An antibody Fv against a bacterial acylphosphatase

The target is an acylphosphatase from Gammaproteobacteria, a small enzyme that hydrolyzes acyl phosphates.

Target sequence: MSRGADSGGSRASEGRVEGRVQGVSFRAAMQAAARRCGAAGWVRNRPDGSVEFLVQGDAAAVQAMLDWARRGPPGASVDAFNARETDPSPGLTDFEVRF

Starting antibody: VH: DVQLQESGPSLVKPSQTLSLTCSVTGDSIKSGLWSWIRKFPGNRLEYMGYVAPDGTTYYNPSLKSRISITRDTSKNQYYLDLNSVTTEDTATYYCANSPTLYWGQGTLVTVSA VL: DIVLTQSPATLSVTPGNSVSLSCRASQSVGLFLHWYQQKSHESPRLLIKFASYRHSGIPSRFSGSGSGTDFTLSINSVETEDFGMYFCQQILQPIETFGGGTKLEIK

In silico complex, binder last:
Amino acid sequence: MSRGADSGGSRASEGRVEGRVQGVSFRAAMQAAARRCGAAGWVRNRPDGSVEFLVQGDAAAVQAMLDWARRGPPGASVDAFNARETDPSPGLTDFEVRF
Amino acid sequence: DVQLQESGPSLVKPSQTLSLTCSVTGDSIKSGLWSWIRKFPGNRLEYMGYVAPDGTTYYNPSLKSRISITRDTSKNQYYLDLNSVTTEDTATYYCANSPTLYWGQGTLVTVSA
Amino acid sequence: DIVLTQSPATLSVTPGNSVSLSCRASQSVGLFLHWYQQKSHESPRLLIKFASYRHSGIPSRFSGSGSGTDFTLSINSVETEDFGMYFCQQILQPIETFGGGTKLEIK
């Protein structure tokens, strides 16, 4: 079943993945996928070994990015995925790798 | 509101470089992905590559040694250079904004002696 | 490269009838699949983005479904202006690829 037309408004979700997710190019791959989706936001490694991110954009792009993050790039093993909707951050126009 | 318009020669000789310009209005090329796509006779579409907001590029491996995509953000234009063309490069060339929400009208480029 | 195989290559339909067009990916693309229409002498027109989201301004008779490797574009009650080429495109991997297209023609 098709979804409806574009919502026109920005959505934002912050999330976190755990497992073998660092050292597997997760951040670079997520940036590339987000850019192809037209999603803005950021991704970073956490000291506890997880990867944390924010994705922002239209609802379709955010949904696609969350679906992507559940699996990660080749070489990653995502054991846990958590995400929640949050308020959009003003001024985000690209997807950044943060440190 | 975003409009993309291709410009450049319609005829290029084999072994020369095909150079096209995409002029963008209604949005800034500093954000988003800005792509070149071509359609061959027989309706096959090929994604050629893009330039990202930080200036990095991604190219189709089949074209990697011959393709260059560059931009001039002050003119809000981006460019395709395809070196060493053959008759197999005859196609309609489109500029497009990724996630491919907007396409230019396309420009037919014929490679012929 | 991710290969997208569209079927059928040509589909003849009487206006008013409904059709389904198939796109299969050689490996999973998740939701990263778009559908385009291209009529003669026009640029491609985005119909469905991310497998199932109808693009703004696209008539509700167009719908998309699927995820992973199997995707369907459905046109309910085809109209005469719908004939032309239909392409799927995957945008998951850096070398984005297109299917070979389905030609929709009036029976």

The site spans two target helices, one bearing R35, R36 and C37 and the other A60, A64 and W68, along with loop residues such as D58 and D94. Numbering runs sequentially along each chain, not by an antibody scheme. All structures and outcomes here are model predictions, not experimental results. Each mutant is made from, and compared with, the best design so far.

How would light-chain Y53E change the interaction with the target? It is predicted to weaken it greatly. The CDR-L2 tyrosine lies against target A60, whereas glutamate only grazes it and the antibody binds in a different pose. A charged side chain is probably a poor cover for alanine's methyl group.

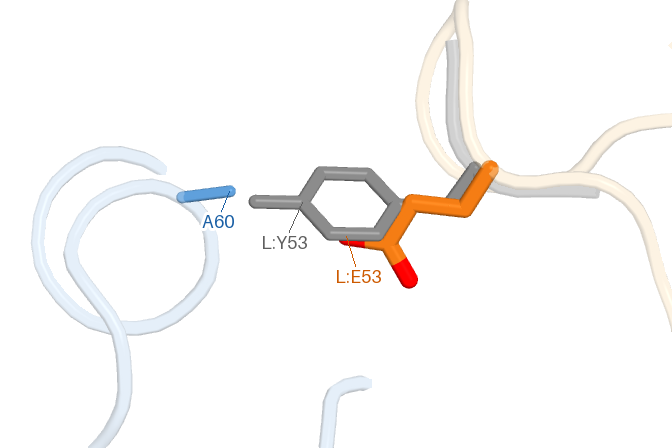
Light-chain Y53E by target A60, with the old binder overlaid on the new pose, the old side chain gray, the new one orange and target residues blue. The close-ups each come from a single predicted structure, whose polar contacts are dashed; the discussion ignores those that don't recur across predictions.

Would switching to light-chain S52G improve our hit? No, it is a lateral change in the model. Serine only brushes target R3 and glycine makes no lasting contact, while light-chain R54 picks up target G4. The serine seems to contribute little.

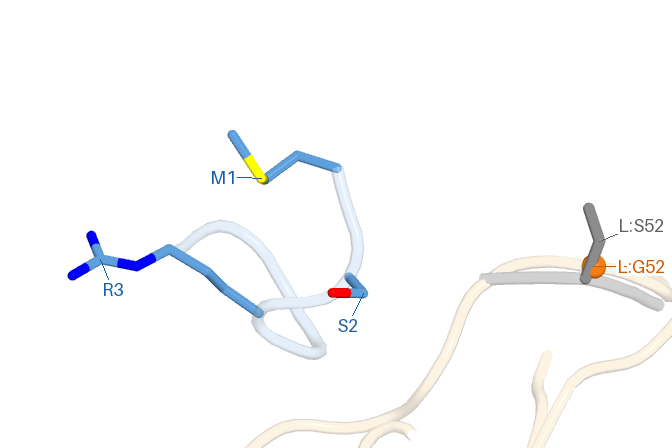
Light-chain S52G with target M1, S2 and R3.

Does light-chain F32M make this a weaker binder? No, it is predicted to be stronger, and the mutation is kept. Phenylalanine in CDR-L1 sits against target C37, A64, M65 and W68, and methionine retains all but M65. The contacts alone don't explain the gain, though a flexible, nonpolar side chain may fit this hydrophobic patch more comfortably than a rigid ring.

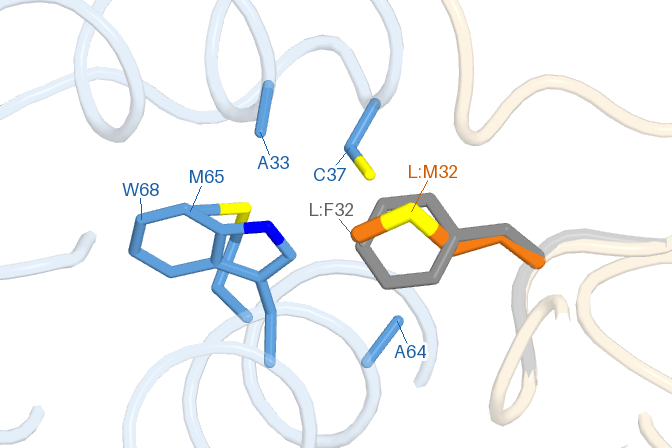
Light-chain F32M with target A33, C37, A64, M65 and W68.

How would light-chain F50P+R54Y affect binding? The model expects a large loss and cannot place the mutant reliably. F50 normally covers target C37, A60, A61 and A64, while R54 leans on target R3. Losing the ring that spans both helices is a plausible cause, but the mutations are not separated here.

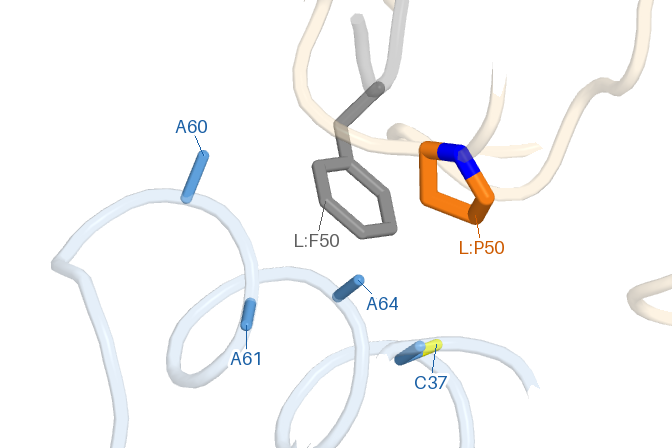
Light-chain F50P with target C37, A60, A61 and A64.

Would heavy-chain L33Q+light-chain F50E improve on the best design so far? No, it is a major predicted setback, with no dependable pose. Leucine rests against target R35 and R36, and phenylalanine covers the alanine-rich patch. Both nonpolar contacts are exchanged for polar side chains, and either exchange could be costly.

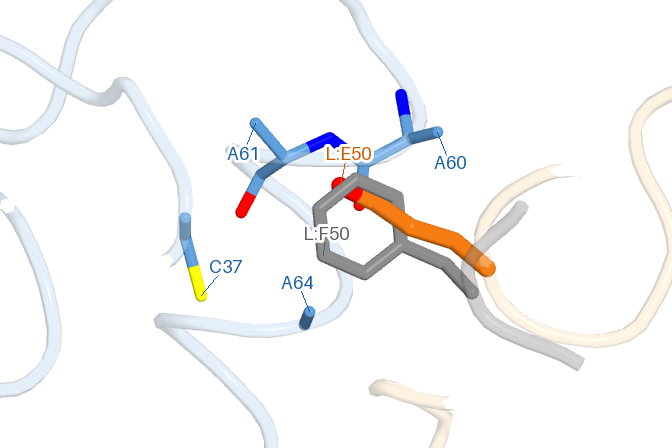
Light-chain F50E overlaid on the earlier pose, with target C37, A60, A61 and A64.

Does light-chain G30A weaken binding? Yes, in the prediction it does. Glycine lightly touches target D67 and R71, alanine brushes only R71, and neighboring light-chain L31 loses its contacts with target Q63, A64 and D67. The methyl group may nudge the loop without adding useful contact of its own.

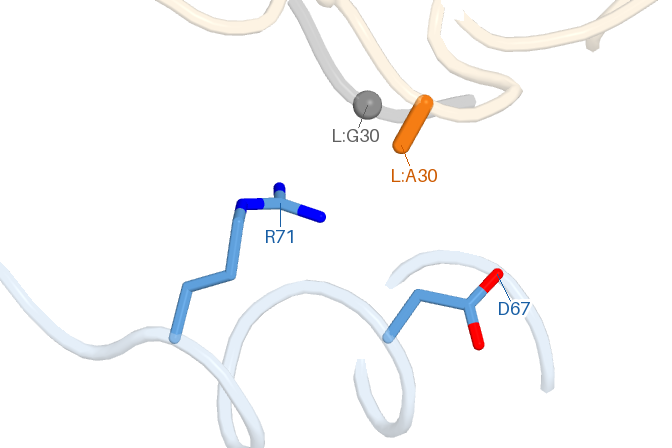
Light-chain G30A with target D67 and R71.

What would light-chain Y53V+R54G do to the interaction? It is predicted to weaken it sharply, leaving the pose uncertain. In the best design so far, Y53 covers target A60 and hydrogen-bonds to Q63, and R54 meets target R3. Valine lacks tyrosine's reach and hydroxyl, and glycine may also loosen the loop.

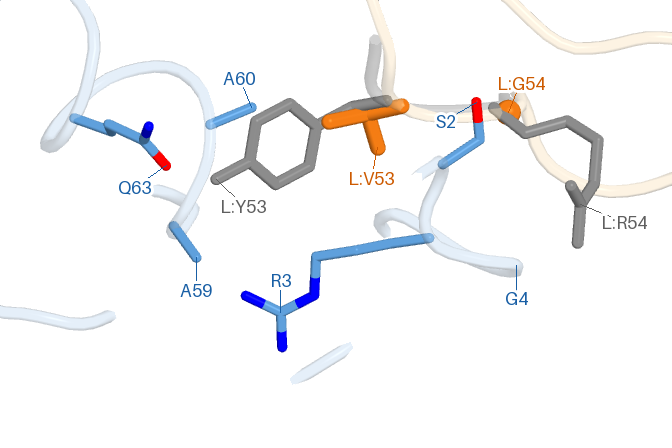
Light-chain Y53V+R54G overlaid on the earlier pose, with target S2, R3, G4, A59, A60 and Q63.

Would light-chain K49L+Y53L be an improvement? No, predicted binding falls steeply and no reliable pose emerges. Framework residue K49 forms salt bridges with target D6 and D58, while Y53 contacts A60 and Q63. Leucine can supply neither the charge nor the hydrogen bond.

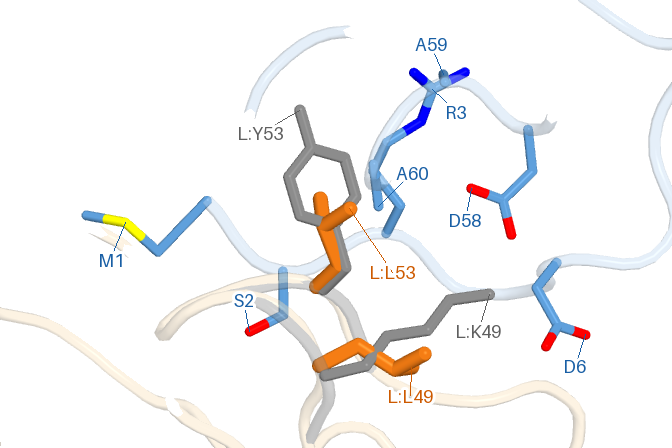
Light-chain K49L+Y53L overlaid on the earlier pose, with target M1, S2, R3, D6, D58, A59 and A60.

Does light-chain K49L alone make a weaker binder? Yes, a far weaker one in the model, again without a trustworthy pose. Replacing the lysine is thus enough by itself, which suggests that its pairing with target D6 and D58 anchors the antibody.

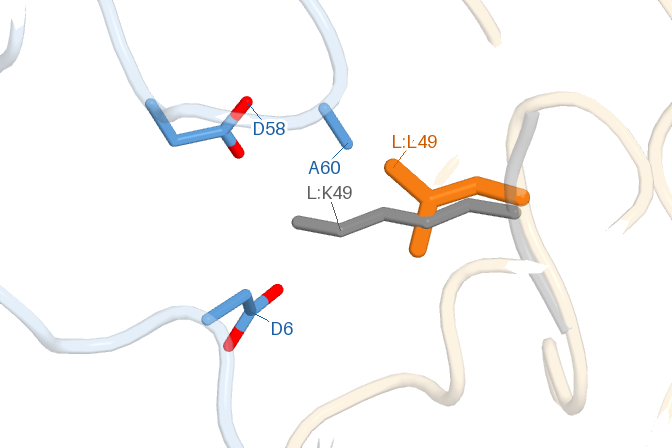
Light-chain K49L overlaid on the earlier pose, with target D6, D58 and A60.

How would light-chain E96Y change the interaction? It is expected to weaken it severely, and the mutant has no convincing placement. This CDR-L3 glutamate only skims target R36, so direct contact hardly explains the loss. Its negative charge may favor the arginine, or tyrosine may be too bulky here.

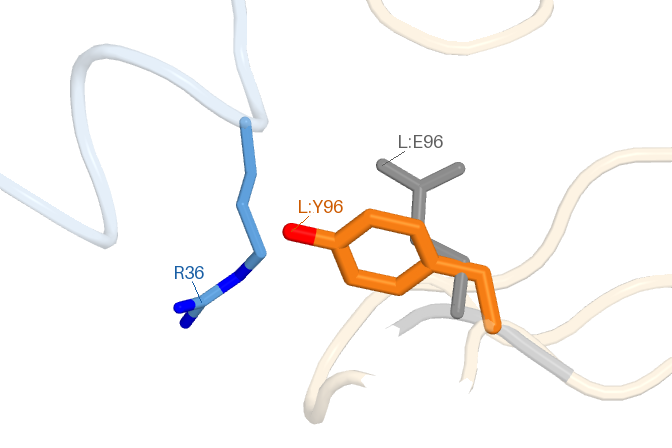
Light-chain E96Y with target R36.

Would light-chain R54F improve our hit? No, predicted binding stays about level. Arginine's contact with target R3 disappears and phenylalanine finds no steady partner, while heavy-chain P99 gains target C37. The R3 contact looks dispensable, which points suspicion toward positions 50 and 53 in the earlier pairs involving R54.

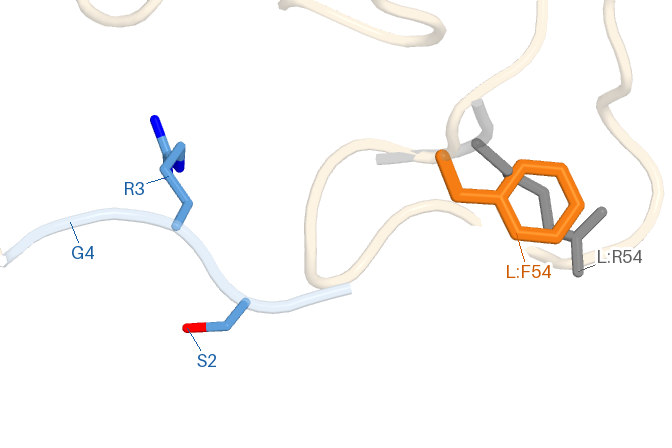
Light-chain R54F with target S2, R3 and G4.

Does heavy-chain S98N+light-chain Q93D weaken binding? No, the model finds it stronger, and both mutations are carried forward. Both old residues graze target R36; aspartate still does, asparagine has no steady contact, and heavy-chain P99 gains target C37. A negative charge near R36 could help, but no salt bridge appears and neither mutation can take sole credit.

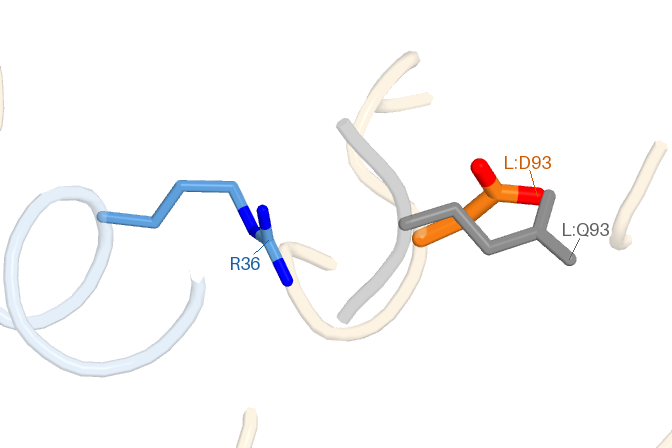
Light-chain Q93D with target R36.

How would light-chain G30H+Y53V alter binding? It is predicted to weaken it greatly, with no clear pose. Histidine adds bulk beside target D67 and R71, while valine removes the ring lying on A60. This second loss with Y53V casts suspicion on the valine, though histidine may contribute.

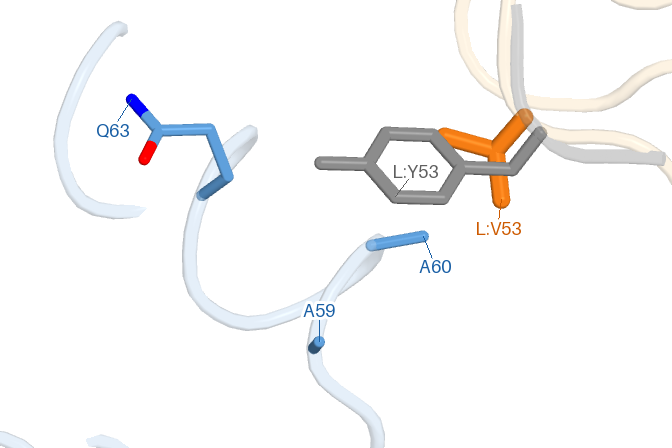
Light-chain Y53V overlaid on the earlier pose, with target A59, A60 and Q63.

Would heavy-chain P53T+light-chain D93S beat the best design so far? No, the model rates them about equally. Proline rests on target R35 and D94, whereas threonine only brushes D94, and serine grazes R36 as aspartate does. The pose shifts, parting heavy-chain P99 from target C37 and light-chain E96 from R36. The level result argues against an essential role for the charge at light-chain 93.

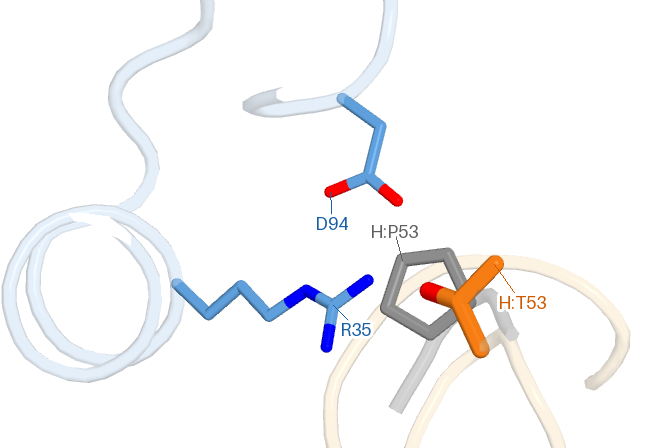
Heavy-chain P53T with target R35 and D94.

Does heavy-chain L33W+light-chain S56Y make a weaker binder? Yes, much weaker by prediction. Leucine contacts target R35 and R36, tryptophan keeps only R35, and tyrosine adds a faint touch on D6 where serine has none. As the pose shifts, heavy-chain P53 loses R35, heavy-chain P99 loses G38 and light-chain I91 loses its packing against R36. Tryptophan may crowd this region, though it is not tested alone.

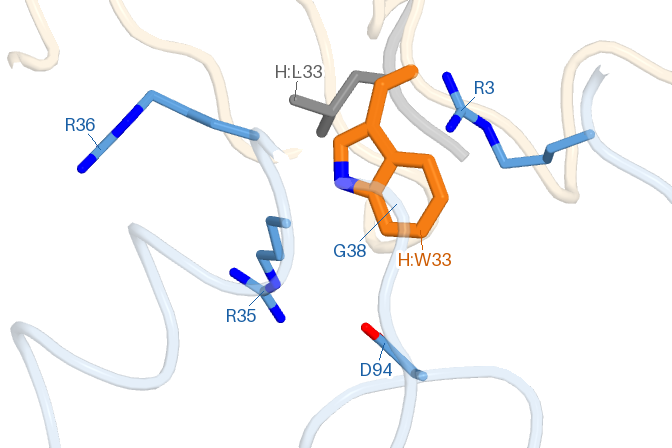
Heavy-chain L33W with target R3, R35, R36, G38 and D94.

What would heavy-chain P99N+light-chain Y53R do? The pair is expected to weaken binding drastically, and the pose is unresolved. The CDR-H3 proline nestles against target C37 and G38, and the tyrosine against A60. Polar or charged replacements probably suit these small residues poorly, but their shares of the loss are unknown.

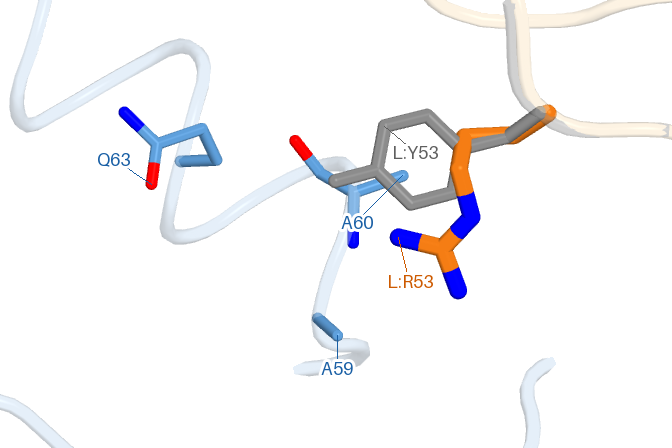
Light-chain Y53R overlaid on the earlier pose, with target A59, A60 and Q63.

Would heavy-chain Y50T+light-chain G30L improve our hit? Yes, it is a predicted improvement, and both are kept. Leucine presses against target D67 and R71, which glycine only skims, perhaps because it has the reach that alanine lacks. Threonine gives up tyrosine's slight touch on R36. The pose shifts, and heavy-chain Y58 now lies against target A32 and hydrogen-bonds to R35. In exchange, heavy-chain L33 loses R36, P53 loses R35 and P99 loses C37, while heavy-chain D54 nears the like-charged target D94. Either mutation could drive the gain.

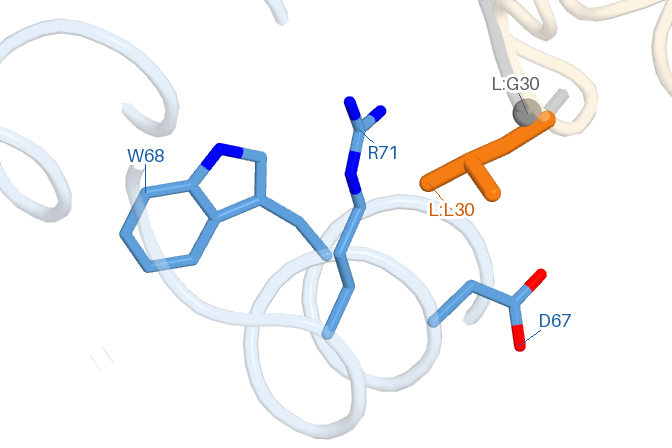
Light-chain G30L with target D67, W68 and R71.

This mutant is the best overall, combining heavy-chain Y50T+S98N with light-chain G30L+F32M+Q93D. It is predicted to bind far better than the starting antibody, with a confidently modelled interface.

Final antibody: VH: DVQLQESGPSLVKPSQTLSLTCSVTGDSIKSGLWSWIRKFPGNRLEYMGTVAPDGTTYYNPSLKSRISITRDTSKNQYYLDLNSVTTEDTATYYCANNPTLYWGQGTLVTVSA VL: DIVLTQSPATLSVTPGNSVSLSCRASQSVLLMLHWYQQKSHESPRLLIKFASYRHSGIPSRFSGSGSGTDFTLSINSVETEDFGMYFCQQILDPIETFGGGTKLEIK

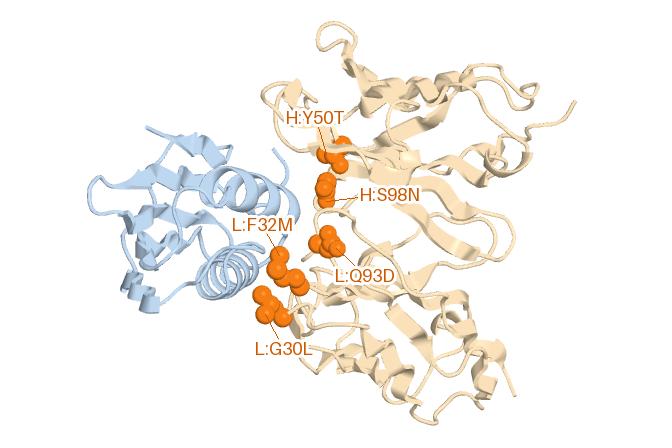
The final complex, with the target pale blue, the binder pale orange and side chains that differ from the start as orange spheres.

What does this target want from a binder? The predictions favor a positive charge at light-chain 49 for target D6 and D58, and aromatic rings at light-chain 50 and 53 over the alanine-rich patch. They favor methionine at light-chain 32 against W68 and, alongside heavy-chain T50, leucine at light-chain 30 against D67 and R71. Target R36 is held by backbone hydrogen bonds from light-chain I91 and L92, with P94 and E96 beside it. Target R35 takes a salt bridge from heavy-chain D54, a hydrogen bond from Y58 and nonpolar contact from L33 and A52.

Light-chain 52 and 54 appear tolerant of change. The predictions argue against light-chain K49L, Y53E, E96Y and G30A, each unfavorable alone. On the less certain evidence of paired mutations, they also discourage replacing light-chain F50 or heavy-chain L33 and P99.